User: What surface does this minibinder cover on its target, a probable glutathione S-transferase from Pseudomonadota?

Target sequence: MKQTEEGMLTLFYSPGACSLASHIALAESGLPYQAVRINTKNGDNCTPGYLRINRWGKVPALALEAGEVITEGTAIMTHVADSVPDRVLLPAPGTLDRAKAMEWMAFLASAVHPAFRTMFRAERVAGDSEQAIKNVREHGITALAEALEEAEHRASPSRFLVSDAFTLCDSYLTVFFLWSLRVPLKEKLPPIPRCAAVARQVLSRPTVKAVLAVEGIEP

Starting binder sequence: SLLSILKGLFLYSHIQLKRAIGRMIKEAKRSGDKSEEIIAELRKMRREVDKIFPEIIEKYFDP

Structure prediction before any mutation:
């Protein structure tokens, strides 16, 4: 097939960051790819060279076979899924299930992720003041709890988020489930047993375990 | 750090090389005459670039 002859995909990721969802998507796709670590502790994401690849300076970023770059995790996951429709990583375009998958993707990206970002990066809102950081976290944990309660409410008693079959929505949620186990003030979060059950199914997949090993993540 | 700066420059240069090969393939498709053989060689070139790239990253930037 022409697509398999056009070279290799390159994912720029940071271990344990939201880029994990895109890393899982590539591994599940069976597409040839390589994962390049952008070590944010060393400032790899802030160098002039990386900023020319992704001027927003974030991960994930996906360089396609011909060097075009896609950013934004949901766009990357959607592109990867649609490149391998026979793998059914997302429901087919134009179906109700695809619309519900995109609803989940949008909710996770616009409500859940920002609530976690406030908790992990409180200094970006508060500055360097210890008291201001503490105040931001105390308020932020309430917003995160509300977002996780909504995720739990939306989660079906079925096996996965959209249907009885795995989709990339499930792996995206799983990233946030892992974050919920280590976020500041995590003891204030509500129980999310439906989300946890989905995440356990995703984490049991051999492909996902291999990606976690590459990223150095203990499940 | 200097290593991070050099890594970023290498990553960008790699992407630029792939873009250049992509432009060559696009131009070859427009030519028509014997384009199939030239396109095959250009795709081979891109595969070789992709093969060496992770080896360089591992050896020099992320040992």
């Amino acid at each position: 097939m022409k697509q398999t002859e056009e070279g290799m995909l390159t994912l720029f990721y940071s271990p344990g960051a939201c880029s994990l969802a895109s890393h899982i998507a590539l591994a599940e796709s069976g597409l040839p790819y390589q994962a390049v670590r952008i070590n944010t502790k060393n400032g790899d994401n802030c160098t002039p060279g990386y900023l020319r690849i992704n001027r927003w300076g974030k991960v994930p970023a996906l360089a396609l076979e011909a060097g075009e770059v896609i950013t934004e995790g949901t766009a990357i996951m959607t592109h990867v899924a649609d490149s391998v429709p026979d793998r059914v990583l997302l429901p087919a375009p134009g179906t109700l299930d695809r619309a519900k998958a995109m609803e989940w993707m949008a909710f996770l990206a616009s409500a859940v992720h920002p609530a976690f970002r406030t908790m992990f990066r409180a200094e970006r809102v508060a500055g360097d003041s210890e008291q201001a950081i503490k105040n931001v976290r105390e308020h932020g944990i309430t917003a995160l709890a509300e977002a996780l309660e909504e995720a739990e409410h939306r989660a079906s008693p079925s096996r996965f988020l959209v249907s009885d079959a795995f989709t990339l929505c499930d792996s995206y949620l799983t990233v946030f489930f892992l974050w919920s186990l280590r976020v500041p003030l995590k003891e204030k979060l509500p129980p999310i047993p439906r989300c946890a059950a989905v995440a356990r199914q995703v984490l049991s997949r051999p492909t996902v375990k291999a990606v976690l090993a590459v990223e150095g993540i203990e499940p | 750090s200097l290593l991070s700066i050099l890594k970023g420059l290498f990553l960008y240069s790699h992407i630029q090389l792939k873009r250049a090969i992509g432009r060559m393939i696009k131009e070859a498709k427009r030519s028509g005459d014997k384009s199939e053989e030239i396109i095959a060689e250009l795709r081979k070139m891109r595969r070789e670039v992709d093969k060496i790239f992770p080896e360089i990253i591992e050896k020099y930037f992320d040992p």

Model: It covers a patch of strands, with neighbouring loops and helices, near the target's N-terminus. The binder's first helix lies across target Phe12, Val36 and Ile53, with charged Asp44 and Arg52 nearby. Its second helix meets target Glu5, Met8, Gln34 and Val36. All structures and outcomes here are computed, and none has been confirmed by experiment.

User: With the starting binder as the template, does p.Lys7Glu + p.Leu11Arg reduce affinity?

Model: Yes, predicted affinity falls sharply. In the template's first helix, Lys7 forms a salt bridge with target Asp44 and a hydrogen bond to the target Arg37 backbone, while Leu11 rests on target Phe12 and Val36. The variant cannot be placed reliably. Plausibly, glutamate repels Asp44 and arginine suits the nonpolar patch poorly.

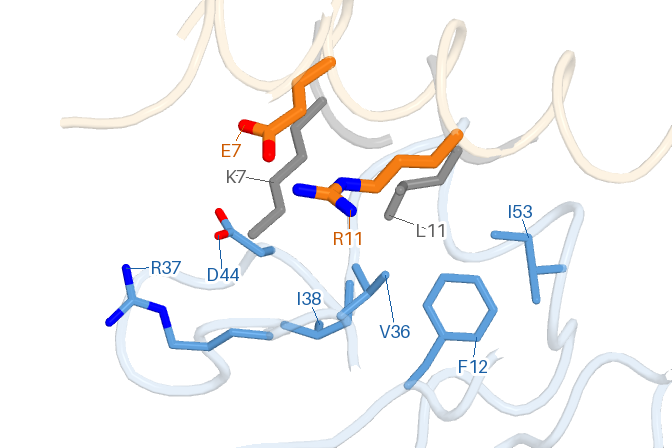
Binder p.Lys7Glu + p.Leu11Arg near target Phe12, Val36, Arg37 and Asp44, with old side chains gray, new ones orange and target residues blue. In every panel, a dashed line is a polar contact in that particular model; a bond that most other predictions lack is treated as absent in the text.

User: Does p.Ser4Lys + p.Asp50Asn show enhanced affinity over the template?

Model: No, predicted affinity is diminished. Binder Lys4 keeps serine's hydrogen bond to the target Asn42 backbone and reaches target Thr47, but loses the bond to Asp44. In the second helix, Asn50 touches target Met8 without bonding to its backbone. Binder Lys18 also loses its backbone bonds to target Met8 and Glu65, so weaker polar anchoring may be responsible.

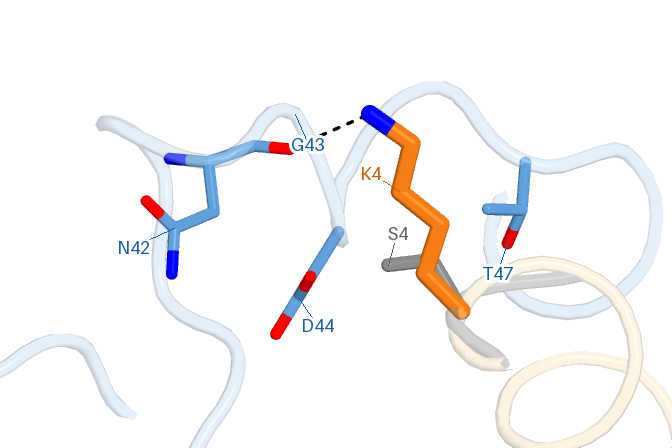
Binder p.Ser4Lys beside target Asn42, Asp44 and Thr47.

User: Is p.Ile15Trp + p.Asp50Phe favourable or unfavourable for binding?

Model: Strongly unfavourable, as modelled. Binder Ile15 normally nestles among target Phe12, Ile53, Ala63 and Gly67, where tryptophan may be too bulky. Phenylalanine also cannot make binder Asp50's hydrogen bond to target Met8. No dependable arrangement emerges, and either mutation could be responsible.

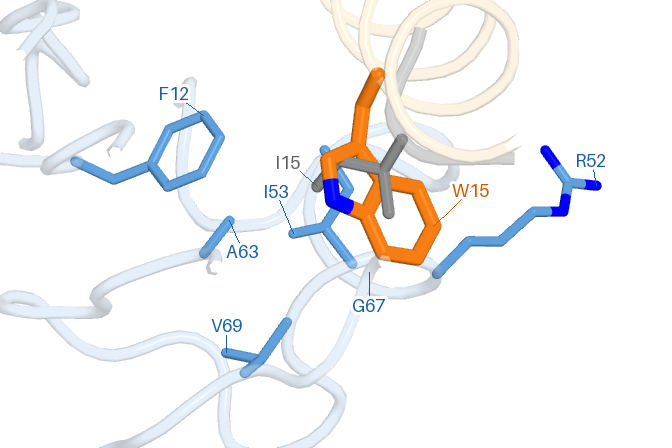
Binder p.Ile15Trp among target Phe12, Ile53, Ala63 and Gly67.

User: For p.Ile5Tyr + p.Phe53Leu, which way does binding move?

Model: No directional change is predicted, so the template stays. Binder Ile5 only grazes target Thr47, whereas Tyr5 leans on target Pro48. Binder Leu53 retains phenylalanine's contacts with target Gln34 and Val36, suggesting that leucine can cover the same strand surface.

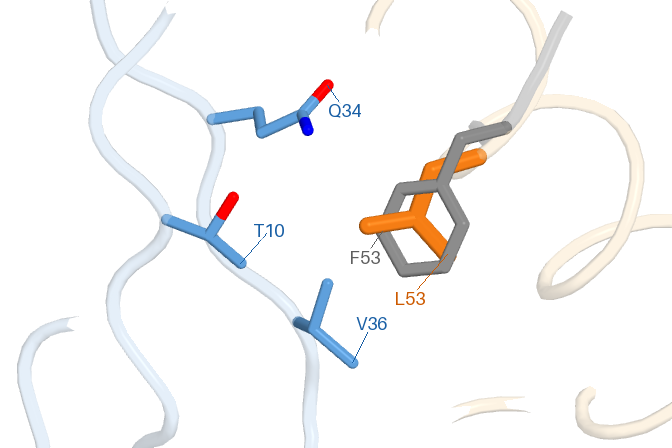
Binder p.Phe53Leu beside target Thr10, Gln34 and Val36.

User: Does p.Lys7Asn alone reduce affinity?

Model: Yes, the predicted loss is large, and the binder has no trustworthy placement. Lysine's links to target Arg37 and Asp44 seem to go unreplaced. Short, polar asparagine offers neither the charge nor the hydrocarbon stretch of lysine, which may leave it little means of engaging this site.

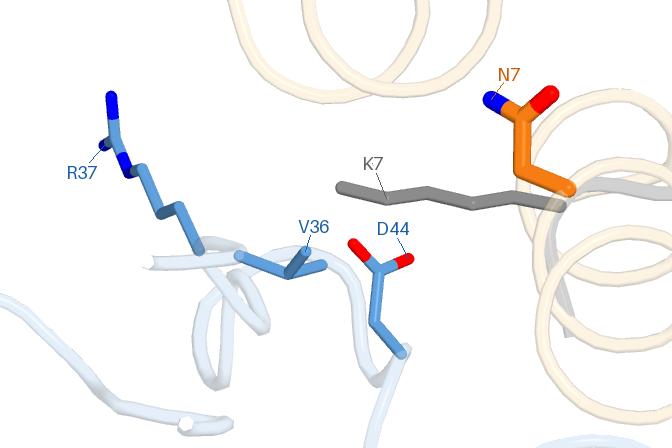
Binder p.Lys7Asn near target Val36, Arg37 and Asp44.

User: Does p.Lys18Tyr + p.Phe53Thr enhance affinity?

Model: No, expected affinity is greatly diminished. The template's Lys18 donates hydrogen bonds to the backbone of target Met8 and Glu65, and its Phe53 covers target Gln34 and Val36. Tyrosine probably cannot reproduce those bonds, and threonine offers less nonpolar surface, but the variant's placement is too uncertain to confirm either idea.

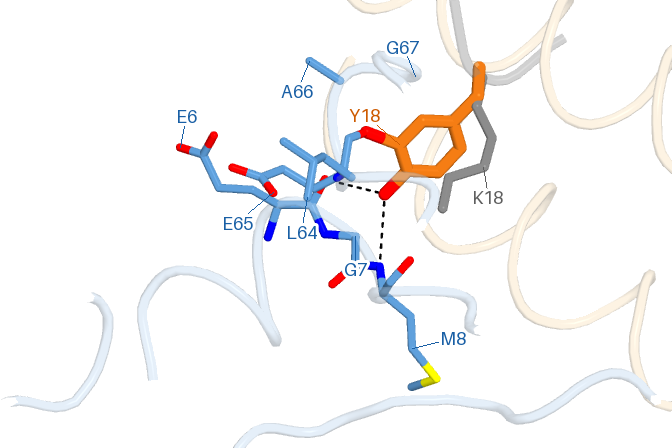
Binder p.Lys18Tyr near target Met8, Leu64 and Glu65.

User: Is p.Pro54Met favourable or unfavourable?

Model: Favourable in the prediction, and this variant becomes the template. In the binder's second helix, Pro54 touches target Gln34, while Met54 also reaches Val36. The longer nonpolar side chain may cover the strand better, and removing proline may also relieve a distortion in the helix.

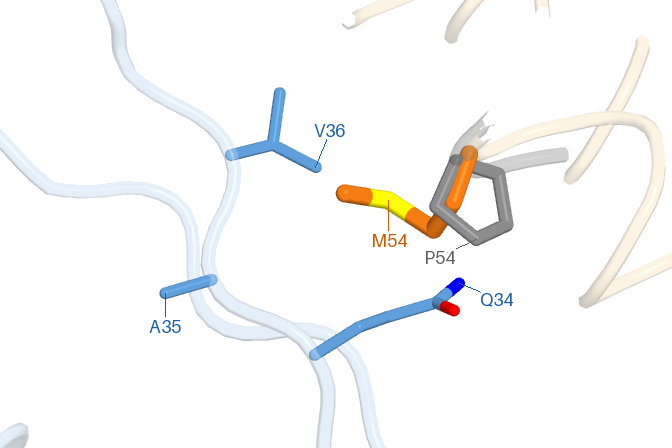
Binder p.Pro54Met beside target Gln34, Ala35 and Val36.

User: Which way does binding move with p.Leu9Glu + p.Arg43Tyr?

Model: Upward: predicted binding improves, and both mutations join the template. Binder Leu9 hardly reaches target Gly49, whereas Glu9 forms a salt bridge with target Arg52. Binder Arg43, by now only skimming target Glu5, gives way to a tyrosine lying against Thr4 and Glu5. Charge pairing, ring packing or both could supply the gain.

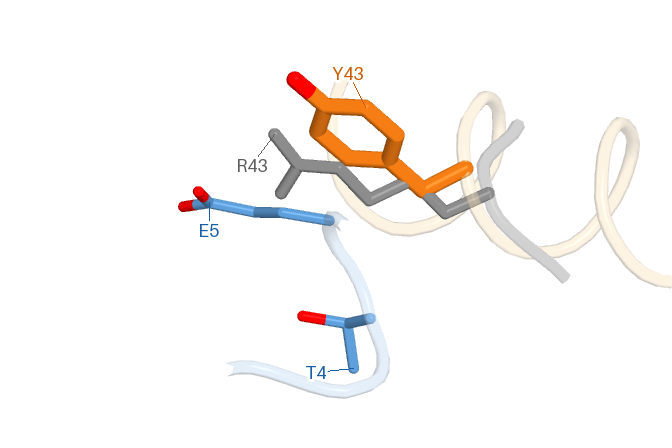
Binder p.Arg43Tyr beside target Thr4 and Glu5.

User: Does p.Gly22Ala + p.Asp62Glu reduce affinity?

Model: No, computed affinity stays about the same, and neither mutation is kept from this round. Binder Ala22 meets target Ala66, where glycine has no steady contact. In the binder's tail, Glu62 turns a marginal contact with target Arg37 into packing and a backbone hydrogen bond. The contacts do not explain why no gain follows.

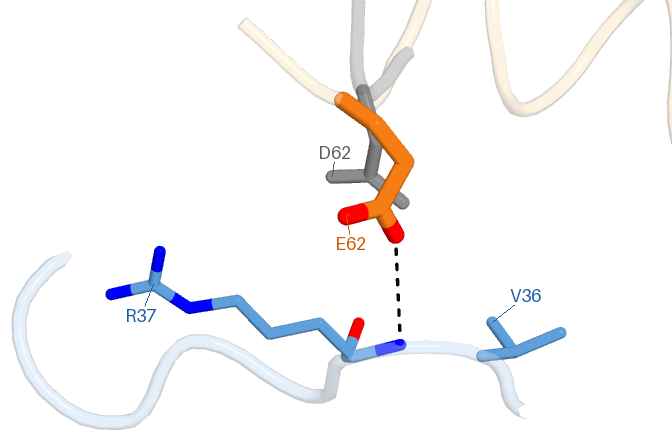
Binder p.Asp62Glu beside target Val36 and Arg37.

User: Does p.His14Phe + p.Gly22Ala show enhanced affinity?

Model: Yes, predicted affinity is enhanced, and both enter the template. Binder His14 merely brushes target Thr10 and Gln34, while Phe14 settles on Thr10. Binder Ala22 again meets target Ala66. Elsewhere, binder Ile57 replaces Leu11 against target Val36, and binder Ile15 leaves target Ala63. The previous round hints that phenylalanine matters more, but neither mutation is tested alone.

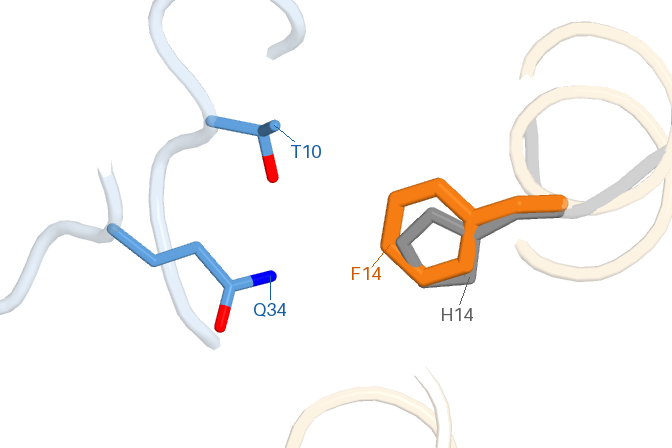
Binder p.His14Phe beside target Thr10 and Gln34.

User: Is p.Glu9Asn + p.Ile57Phe favourable or unfavourable?

Model: Neither; it looks neutral in the prediction, so the template stands. Binder Asn9 gives up the salt bridge to target Arg52, while Phe57 stays on target Val36. Added packing, including binder Leu11 on Val36 and binder Arg46 on target Gly7, may compensate, or the bridge may contribute little.

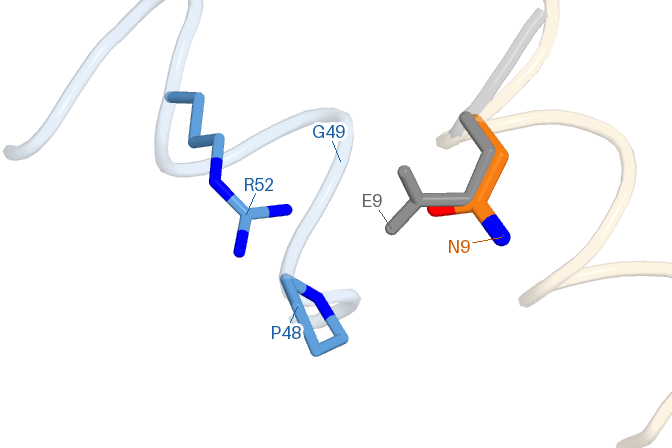
Binder p.Glu9Asn near target Pro48, Gly49 and Arg52.

User: In which direction does p.Glu9Lys + p.Asp50Val shift binding?

Model: Downward: modelled binding deteriorates greatly. Binder Lys9 loses the bridge and brings positive charge toward target Arg52, which may be costlier than neutral asparagine. Binder Val50 touches target Met8 and Gln34 but lacks aspartate's hydrogen bond. Binder Phe14, Lys18 and Ile57 lose contacts too.

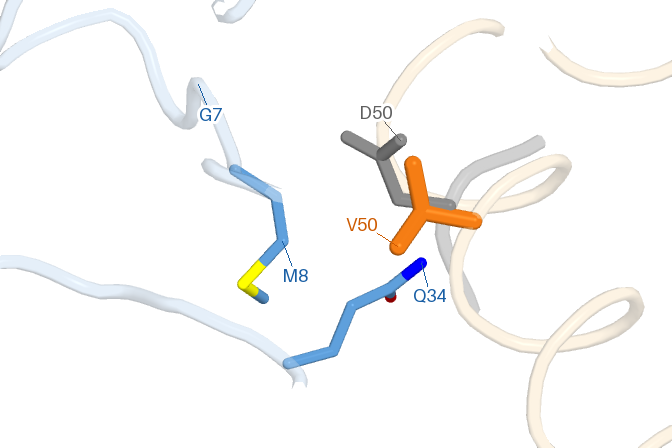
Binder p.Asp50Val near target Gly7, Met8 and Gln34.

User: Does p.Glu9Lys + p.Arg47Phe reduce affinity?

Model: Yes, a steep drop is predicted, with no reliable docking. The template's Arg47 lies at the fringe of target Thr4 and Glu6, while its Glu9 pairs with target Arg52. Both rounds with Lys9 fare badly, which suggests charge repulsion, although each includes another mutation.

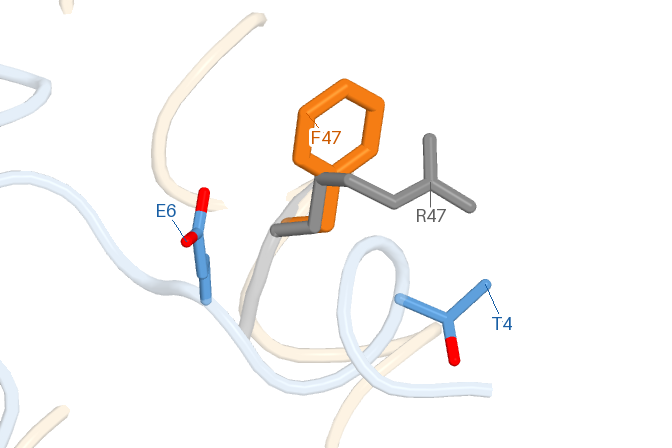
Binder p.Arg47Phe, laid onto the template's pose, near target Thr4 and Glu6.

User: Does p.Ile5Gln + p.Arg19Glu enhance affinity?

Model: No, predicted affinity is comparable, and the template is unchanged. Binder position 5 grazes target Thr47 either way. Binder Glu19 still rests on target Gly67 but lacks arginine's hydrogen bond to its backbone, suggesting that this bond is dispensable.

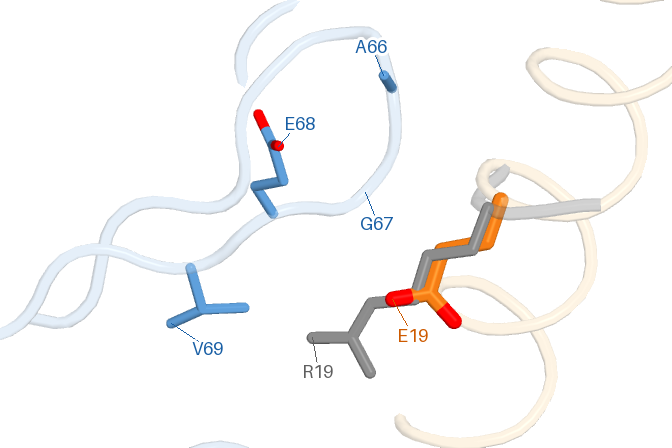
Binder p.Arg19Glu near target Ala66, Gly67 and Glu68.

User: Is p.Ser4Arg + p.Phe53Met favourable or unfavourable?

Model: Unfavourable, as computed. Binder Arg4 trades serine's hydrogen bond with target Asp44 for a salt bridge and bonds to the backbone of target Asn42 and Gly43. However, binder Lys7 loses its own bridge to Asp44, Met53 and Ile57 come away from target Val36, and Phe14 leaves target Thr10. The lost strand packing may outweigh the polar gains.

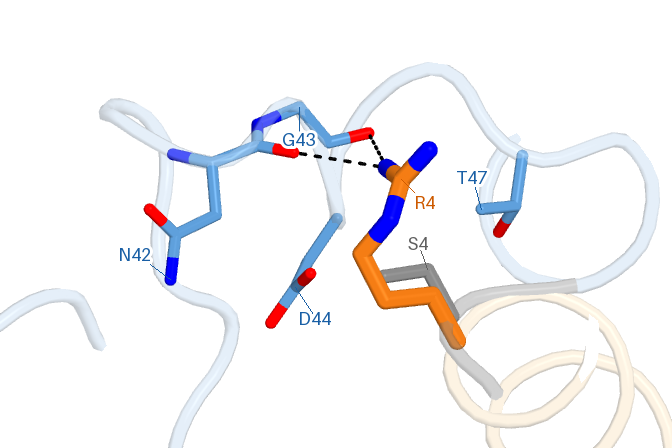
Binder p.Ser4Arg beside target Asn42, Gly43 and Asp44.

User: Which way does p.Phe14Pro move binding?

Model: Downward: predicted binding weakens. Binder Pro14 makes no steady contact, whereas phenylalanine covers target Thr10. Binder Ser4 and Lys7 also lose their polar links to the target. Proline lacks the backbone hydrogen that a helix needs, so it may distort the first helix well beyond its own position.

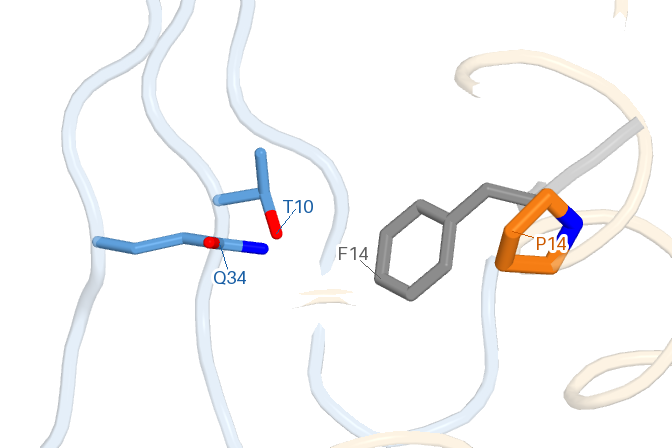
Binder p.Phe14Pro near target Thr10 and Gln34.

User: Does p.Lys7Leu + p.Leu11Ser reduce affinity?

Model: No, it raises predicted affinity, and both are carried forward. Binder Leu7 exchanges lysine's polar links for packing against target Ile38, and the smaller Ser11 still touches target Phe12. Binder Ile15 regains target Ala63 and binder Asp62 pairs with target Arg37, although Asp50 loses its bond to target Met8 and Met54 leaves target Val36. Leucine may offer a nonpolar foothold that asparagine cannot, but its effect is inseparable from serine's.

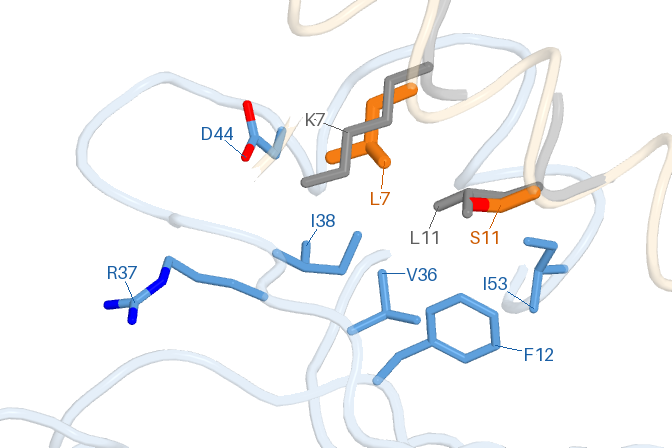
Binder p.Lys7Leu + p.Leu11Ser near target Phe12, Arg37, Ile38 and Asp44.

User: Which design comes out best overall?

Model: That latest template, predicted to bind far better than the start. It carries p.Lys7Leu + p.Leu9Glu + p.Leu11Ser + p.His14Phe + p.Gly22Ala + p.Arg43Tyr + p.Pro54Met.

Final binder sequence: SLLSILLGEFSYSFIQLKRAIARMIKEAKRSGDKSEEIIAELYKMRREVDKIFMEIIEKYFDP

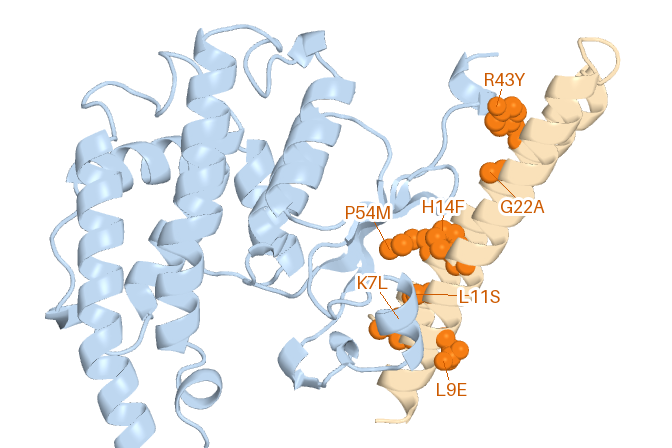
The final complex, with the target pale blue, the binder pale orange and side chains that differ from the start as orange spheres.

User: What does this target want from a binder?

Model: The predictions favour nonpolar coverage of the strands, bordered by matched polar contacts. On the binder's first helix, that means Leu7 on target Ile38 together with a small Ser11, Tyr12 and Ile15 around target Ile53, Phe14 on target Thr10, and Ala22 on target Ala66. Binder Ser4 bonds to target Asp44, Glu9 faces target Arg52, and Lys18 holds the target backbone. On the second helix, they favour Tyr43 against target Glu5, Asp50 against target Met8, and phenylalanine or leucine at 53 and methionine at 54 over the target's Gln34 strand.

They disfavour asparagine at binder position 7 and proline at 14. With less certainty, because those mutations come in pairs, they also argue against long basic side chains at 4, glutamate at 7, lysine at 9, arginine at 11, tryptophan at 15, threonine or methionine at 53, and replacing Lys18 or Asp50.